Mutating a minibinder against an Actinomycetes response regulator

The target was a response regulator transcription factor from Actinomycetes, possibly just one domain of it.

Target sequence: MIFGPSIARRVDALLSGGPEDLPNLPFPQLTDREREVLDLIAAGLANPQICDKLGLAVKTVGNHISSIFAKLQVADRAQAIVRARDAGLGR

Starting minibinder: PSEEDIIQALTEQMAKELKEQLYKYLRKRGVSEKDVKVDVQIDYRLKKDGNFKFEVMIQIRYRRRRLSLVFRAKNLKELIRQYREAMRDLANNQ

All structures and changes in binding described here came from prediction, not measurement.

The first step was E85D, after which the binder was predicted to hold the target about as tightly as the starting design did. Neither glutamate nor the shorter aspartate made a lasting target contact from this spot in helix 2. The starting design remained the current lead.

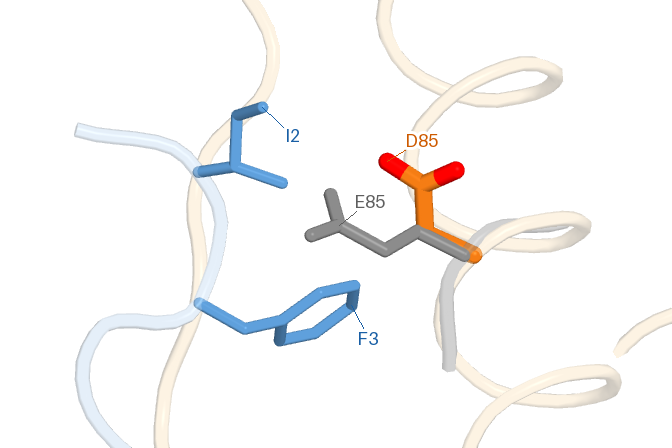
E85D, with the old side chain in gray, the new one in orange, and target residues Ile2 and Phe3 in blue. Throughout, dashed lines are the polar contacts of just the one model drawn; the discussion ignores those that don't recur across predictions.

Step two combined R45G in strand 1 with Q82I in helix 2, and predicted affinity rose. The binder's Arg45 had rested against target Gly55, whereas glycine only grazed that loop. Its Gln82 had touched target Ile2 and Phe3, while isoleucine found no steady partner. Other contacts came and went, including a new hydrogen bond from the backbone of binder Tyr44 to target Thr60. Removing the arginine may have let the strand settle closer, but neither mutation was tested alone. Both were carried forward.

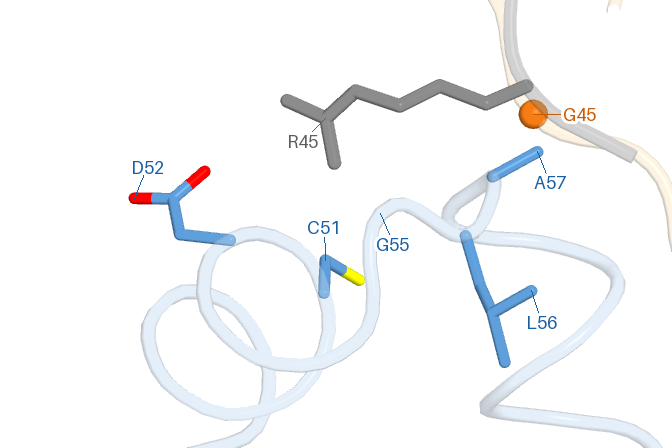
R45G beside target residues Gly55, Leu56 and Ala57.

In step three, the E55K and R66F variant was predicted to perform worse than the current lead. In strand 2, the binder's Glu55 had formed a salt bridge with target Arg33, and lysine put a like charge there. In strand 3, its Arg66 had paired with target Asp32, while phenylalanine merely brushed target Leu14 and Leu22. Either lost charge pair could explain the decline, and both mutations were dropped.

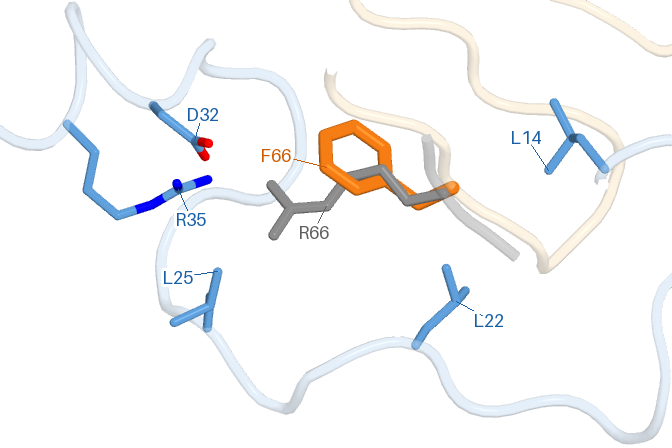
R66F with target residues Leu14, Leu22, Asp32 and Arg35.

After L26A in step four, the modelled binder held on about as tightly as the current lead. Its Leu26, in helix 1, had leaned on target Leu15, which alanine hardly reached. That contact apparently contributed little, though the leucine stayed.

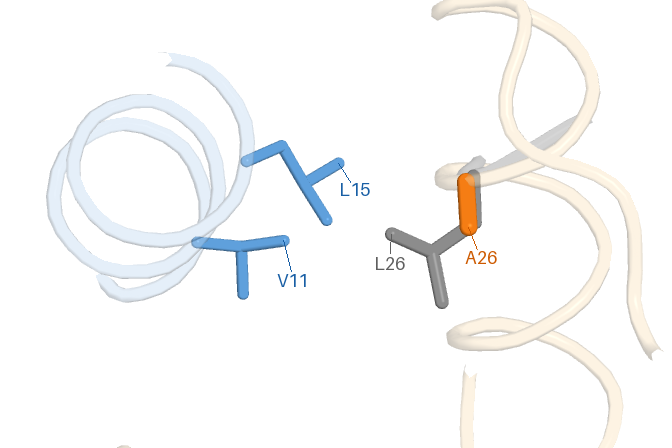
L26A near target residues Val11 and Leu15.

Step five made Y25L, and computed affinity increased over the current lead. The binder's Tyr25, in helix 1, had lain against target Ala8, Val11 and Asp12, hydrogen bonding to the last. Leucine kept only the two nonpolar contacts. A compact hydrophobic side chain may suit that patch well enough to make the hydrogen bond dispensable. Y25L was kept.

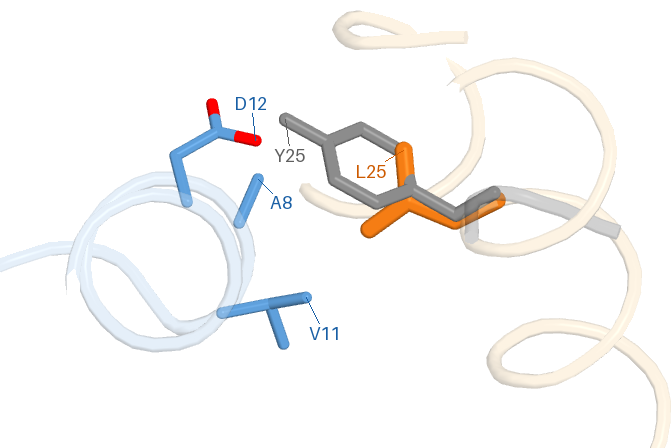
Y25L with target residues Ala8, Val11 and Asp12.

The Q8D variant of step six outperformed the current lead in the predictions. From helix 1, the binder's Gln8 had hydrogen bonded to target Lys59. Aspartate still touched that lysine but bonded to target Asn63 instead. The new bond and a negative charge beside the lysine plausibly both helped, and Q8D joined the current lead.

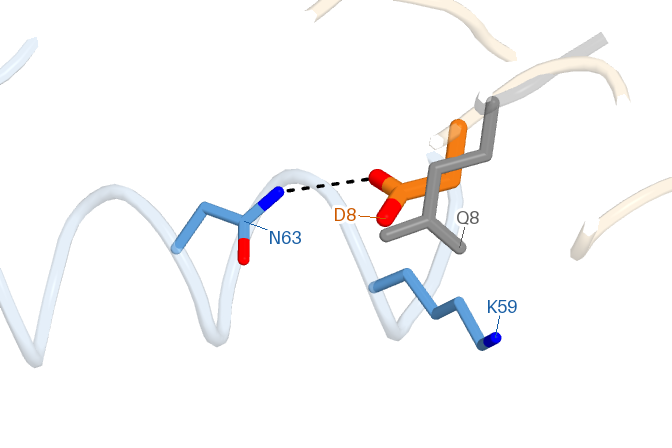
Q8D with target residues Lys59 and Asn63.

After R65S in step seven, the binder's predicted grip about matched the current lead's. Its Arg65, in strand 3, had hydrogen bonded to the backbone of target Leu14 and touched Gly17, whereas serine met target Glu20. A salt bridge also appeared between binder Asp8 and target Lys59, perhaps offsetting the loss. The arginine was retained.

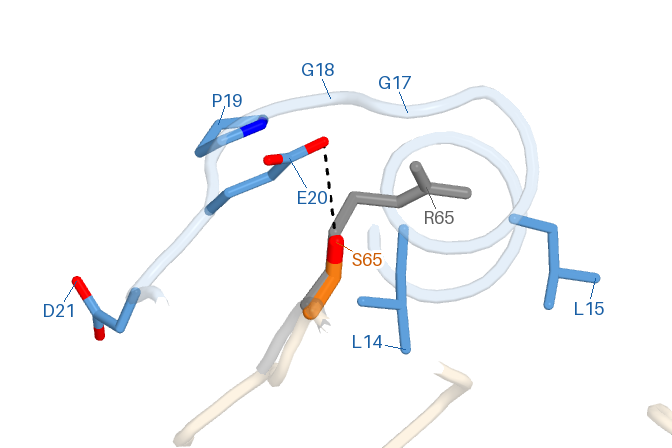
R65S alongside target Leu14, Leu15 and the stretch from Gly17 to Asp21.

Step eight tried D39L, and predicted affinity fell far below that of the current lead. The binder's Asp39, in strand 1, had touched target Thr31 and formed a salt bridge with target Lys71. Leucine preserved the threonine contact but could not pair with the lysine, the likely source of the loss. It was discarded.

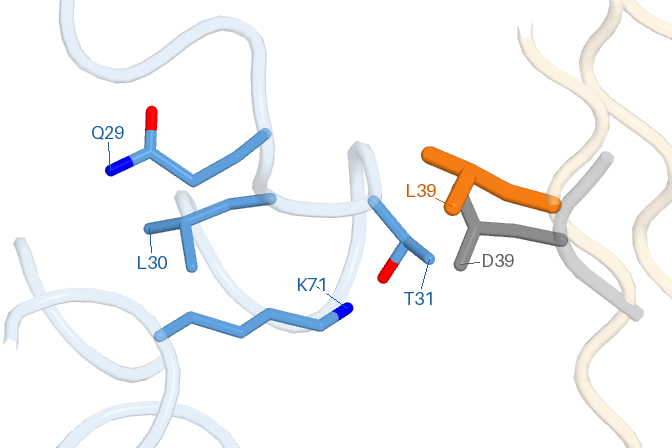
D39L with target residues Gln29, Leu30, Thr31 and Lys71.

In step nine, the E12Q and Y44F variant was predicted to do better than the current lead. In helix 1, the binder's Glu12 had lacked a steady partner, and glutamine only skimmed target Asn63. In strand 1, phenylalanine kept the tyrosine's packing and backbone hydrogen bond with target Ala57, and met target Thr60 through a backbone hydrogen bond in place of packing. These small differences did not clearly explain the gain or show which mutation supplied it. Both were adopted.

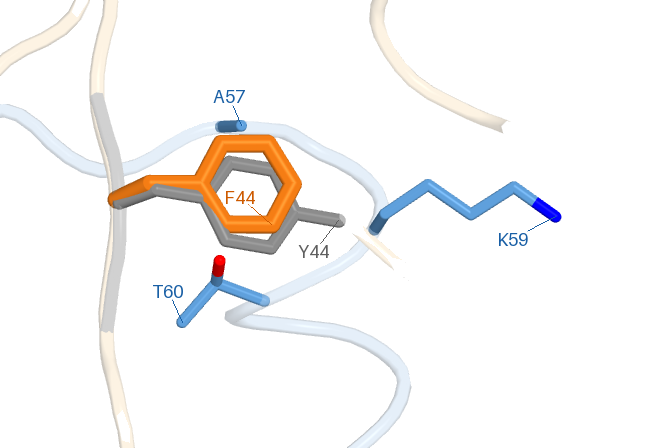
Y44F with target residues Ala57, Lys59 and Thr60.

After E4K in step ten, the binder was expected to hold on far more loosely than the current lead. Its Glu4, in helix 1, had sat against target Ala57, while lysine made no stable contact. Repulsion from the target's nearby Lys59 may have added to the cost. The glutamate stayed.

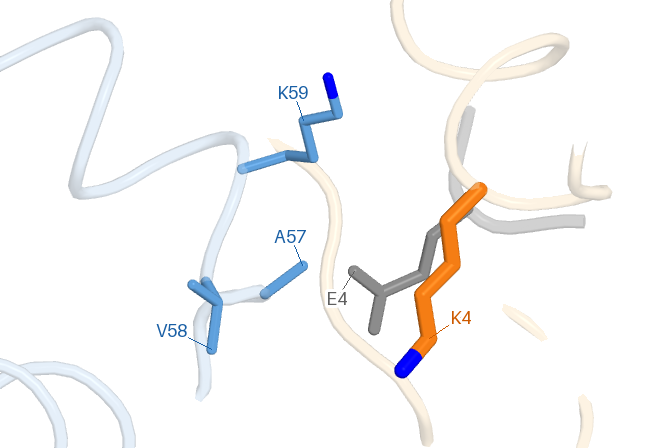
E4K near target residues Ala57, Val58 and Lys59.

Step eleven paired D43M with D89A, and computed affinity dropped sharply relative to the current lead. The binder's Asp43, in strand 1, had made a salt bridge with target Arg33 and a hydrogen bond with His64, and methionine touched both without those bonds. In helix 2, the binder's Asp89 had hydrogen bonded to target Ser6 and the backbone of Ile7 and Ala8, while alanine simply rested on target Gly4 and Pro5. Two polar networks vanished together, so their costs could not be separated. Neither mutation was kept.

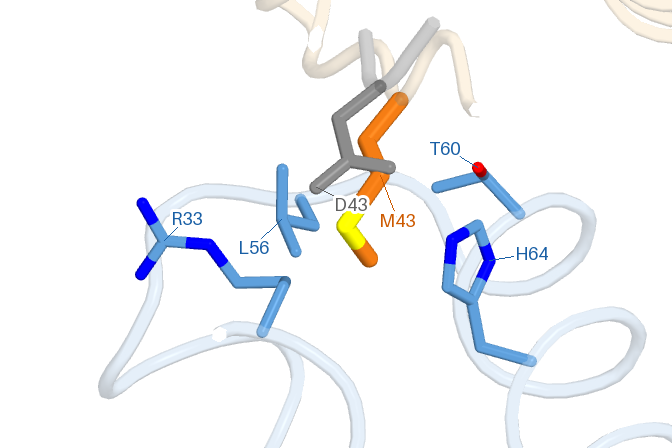
D43M among target residues Arg33, Leu56, Thr60 and His64.

The F44L and I60T variant of step twelve fared far worse than the current lead in the predictions. The binder's Leu44 retained the contacts with target Ala57 and Thr60, and its Thr60, in strand 2, still touched target Leu14 as isoleucine had. The direct contacts therefore did not explain the drop, although some packing against target Arg33 and His64 disappeared elsewhere. The pair was set aside.

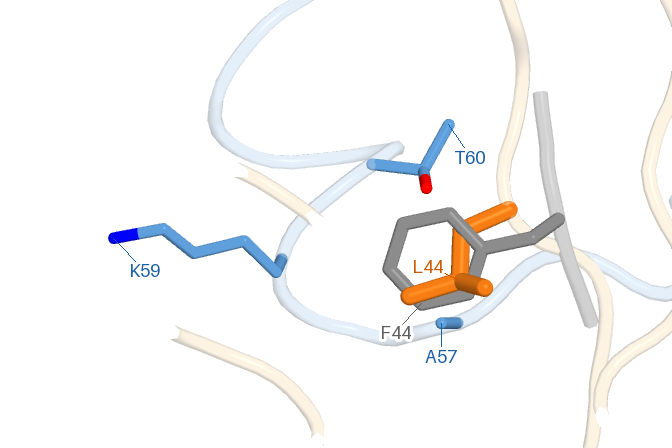
F44L with target residues Ala57, Lys59 and Thr60.

After E85I in step thirteen, the modelled hold was about as tight as the current lead's. By now the binder's Glu85 lay against target Phe3, and isoleucine did the same. Extra hydrophobicity seemed to offer nothing there, and the mutation was left out.

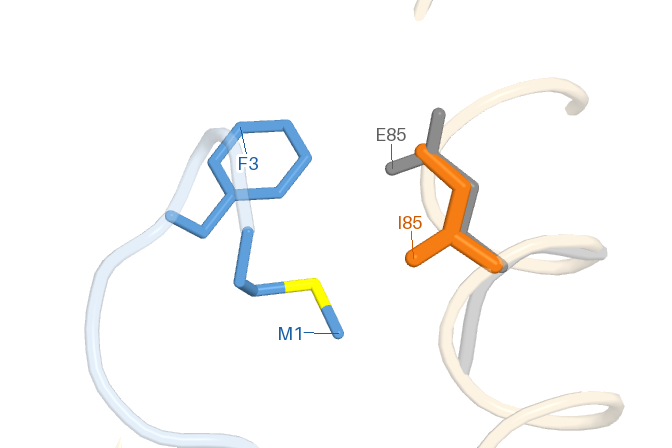
E85I beside target residues Met1 and Phe3.

Step fourteen combined E4Q with F44L, and predicted affinity decreased steeply from the current lead. Both binder positions lost their contact with target Ala57, the binder shifted, and its Asp5 and Asp8 let go of target Lys59. F44L had now featured in two large losses, which hinted that the aromatic ring mattered, but it was never tested alone. The current lead stood.

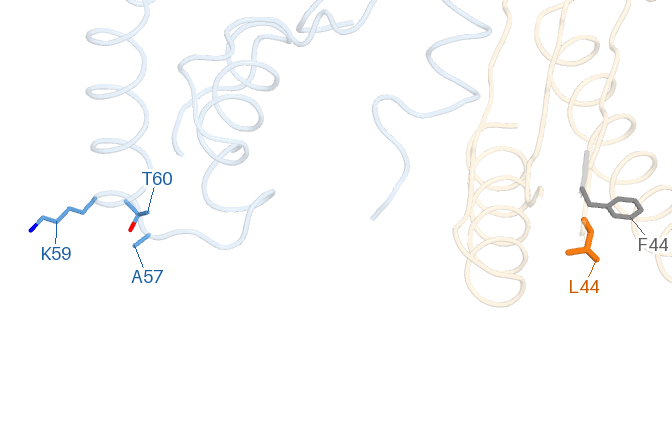
F44L, here made alongside E4Q, with target residues Ala57, Lys59 and Thr60.

In step fifteen, the R29E and I60Q variant was computed to perform far worse than the current lead. The binder's Arg29, in helix 1, had paired with target Asp12 and touched Leu15, while its Ile60 had met target Leu14. The variant could not be placed reliably on the target, so its contacts were unknown. Charge repulsion and a polar group on a hydrophobic patch were both plausible causes. Neither mutation went forward.

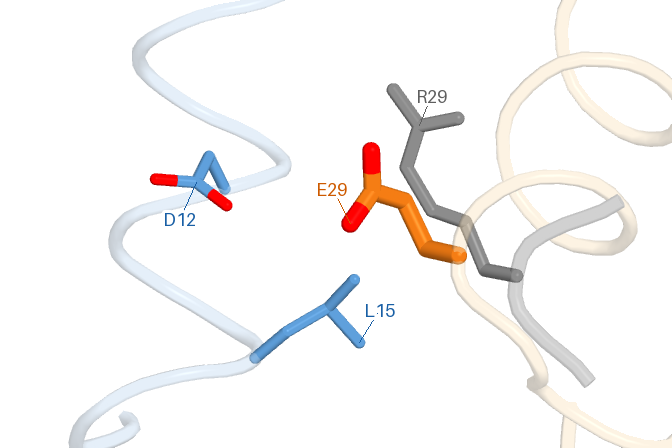
R29E with target residues Asp12 and Leu15.

After D39N in step sixteen, the binder was predicted to hold on more loosely than the current lead. Asparagine kept the contact with target Thr31 but lost the salt bridge to target Lys71. Because it is nearly aspartate's shape, this suggested that the charge itself mattered, in line with the larger loss for leucine. The aspartate remained.

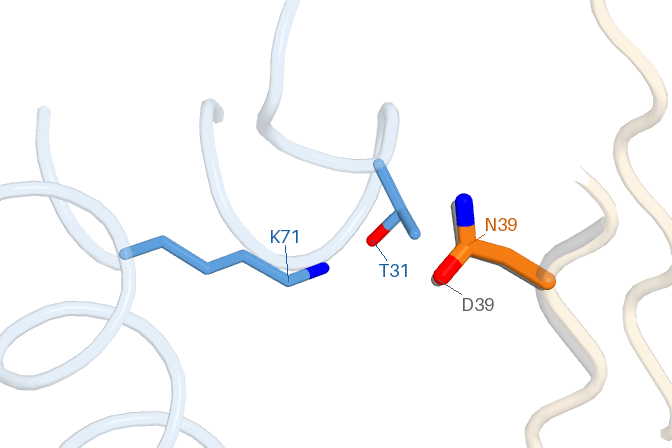
D39N with target residues Thr31 and Lys71.

The best design overall was the one from step nine, carrying Q8D, E12Q, Y25L, Y44F, R45G and Q82I. It was predicted to bind far better than the starting design, with a confidently modelled interface.

Final sequence: PSEEDIIDALTQQMAKELKEQLYKLLRKRGVSEKDVKVDVQIDFGLKKDGNFKFEVMIQIRYRRRRLSLVFRAKNLKELIRIYREAMRDLANNQ

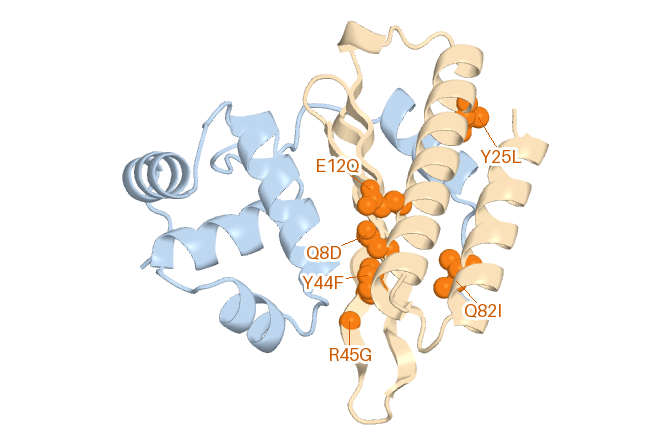
The final complex, with the target in pale blue, the binder in pale orange, and side chains that differ from the start as orange spheres.

Against this target, the predictions favored acidic side chains facing its basic residues. The clearest case was binder Asp39 opposite target Lys71. Binder Asp43 and Glu55 both paired with target Arg33, though their support came only from double mutations, as did that for the hydrogen bonds of binder Asp89. Near target Lys59, the favored binder carried Glu4, Asp5 and Asp8. The target's own acids, Asp12 and Asp32, were met by binder Arg29 and Arg66.

The predictions also favored nonpolar side chains along the target helix bearing Ala8, Val11 and Leu14, with leucine at binder position 25 and possibly isoleucine at 60. Beside target Ala57, they leaned toward a backbone-bonded strand with phenylalanine at 44 and glycine at 45. Binder positions 26, 65 and 85 tolerated the substitutions tried. Designs that removed salt bridges, set like charges together or gave up the ring at position 44 were predicted to bind less well.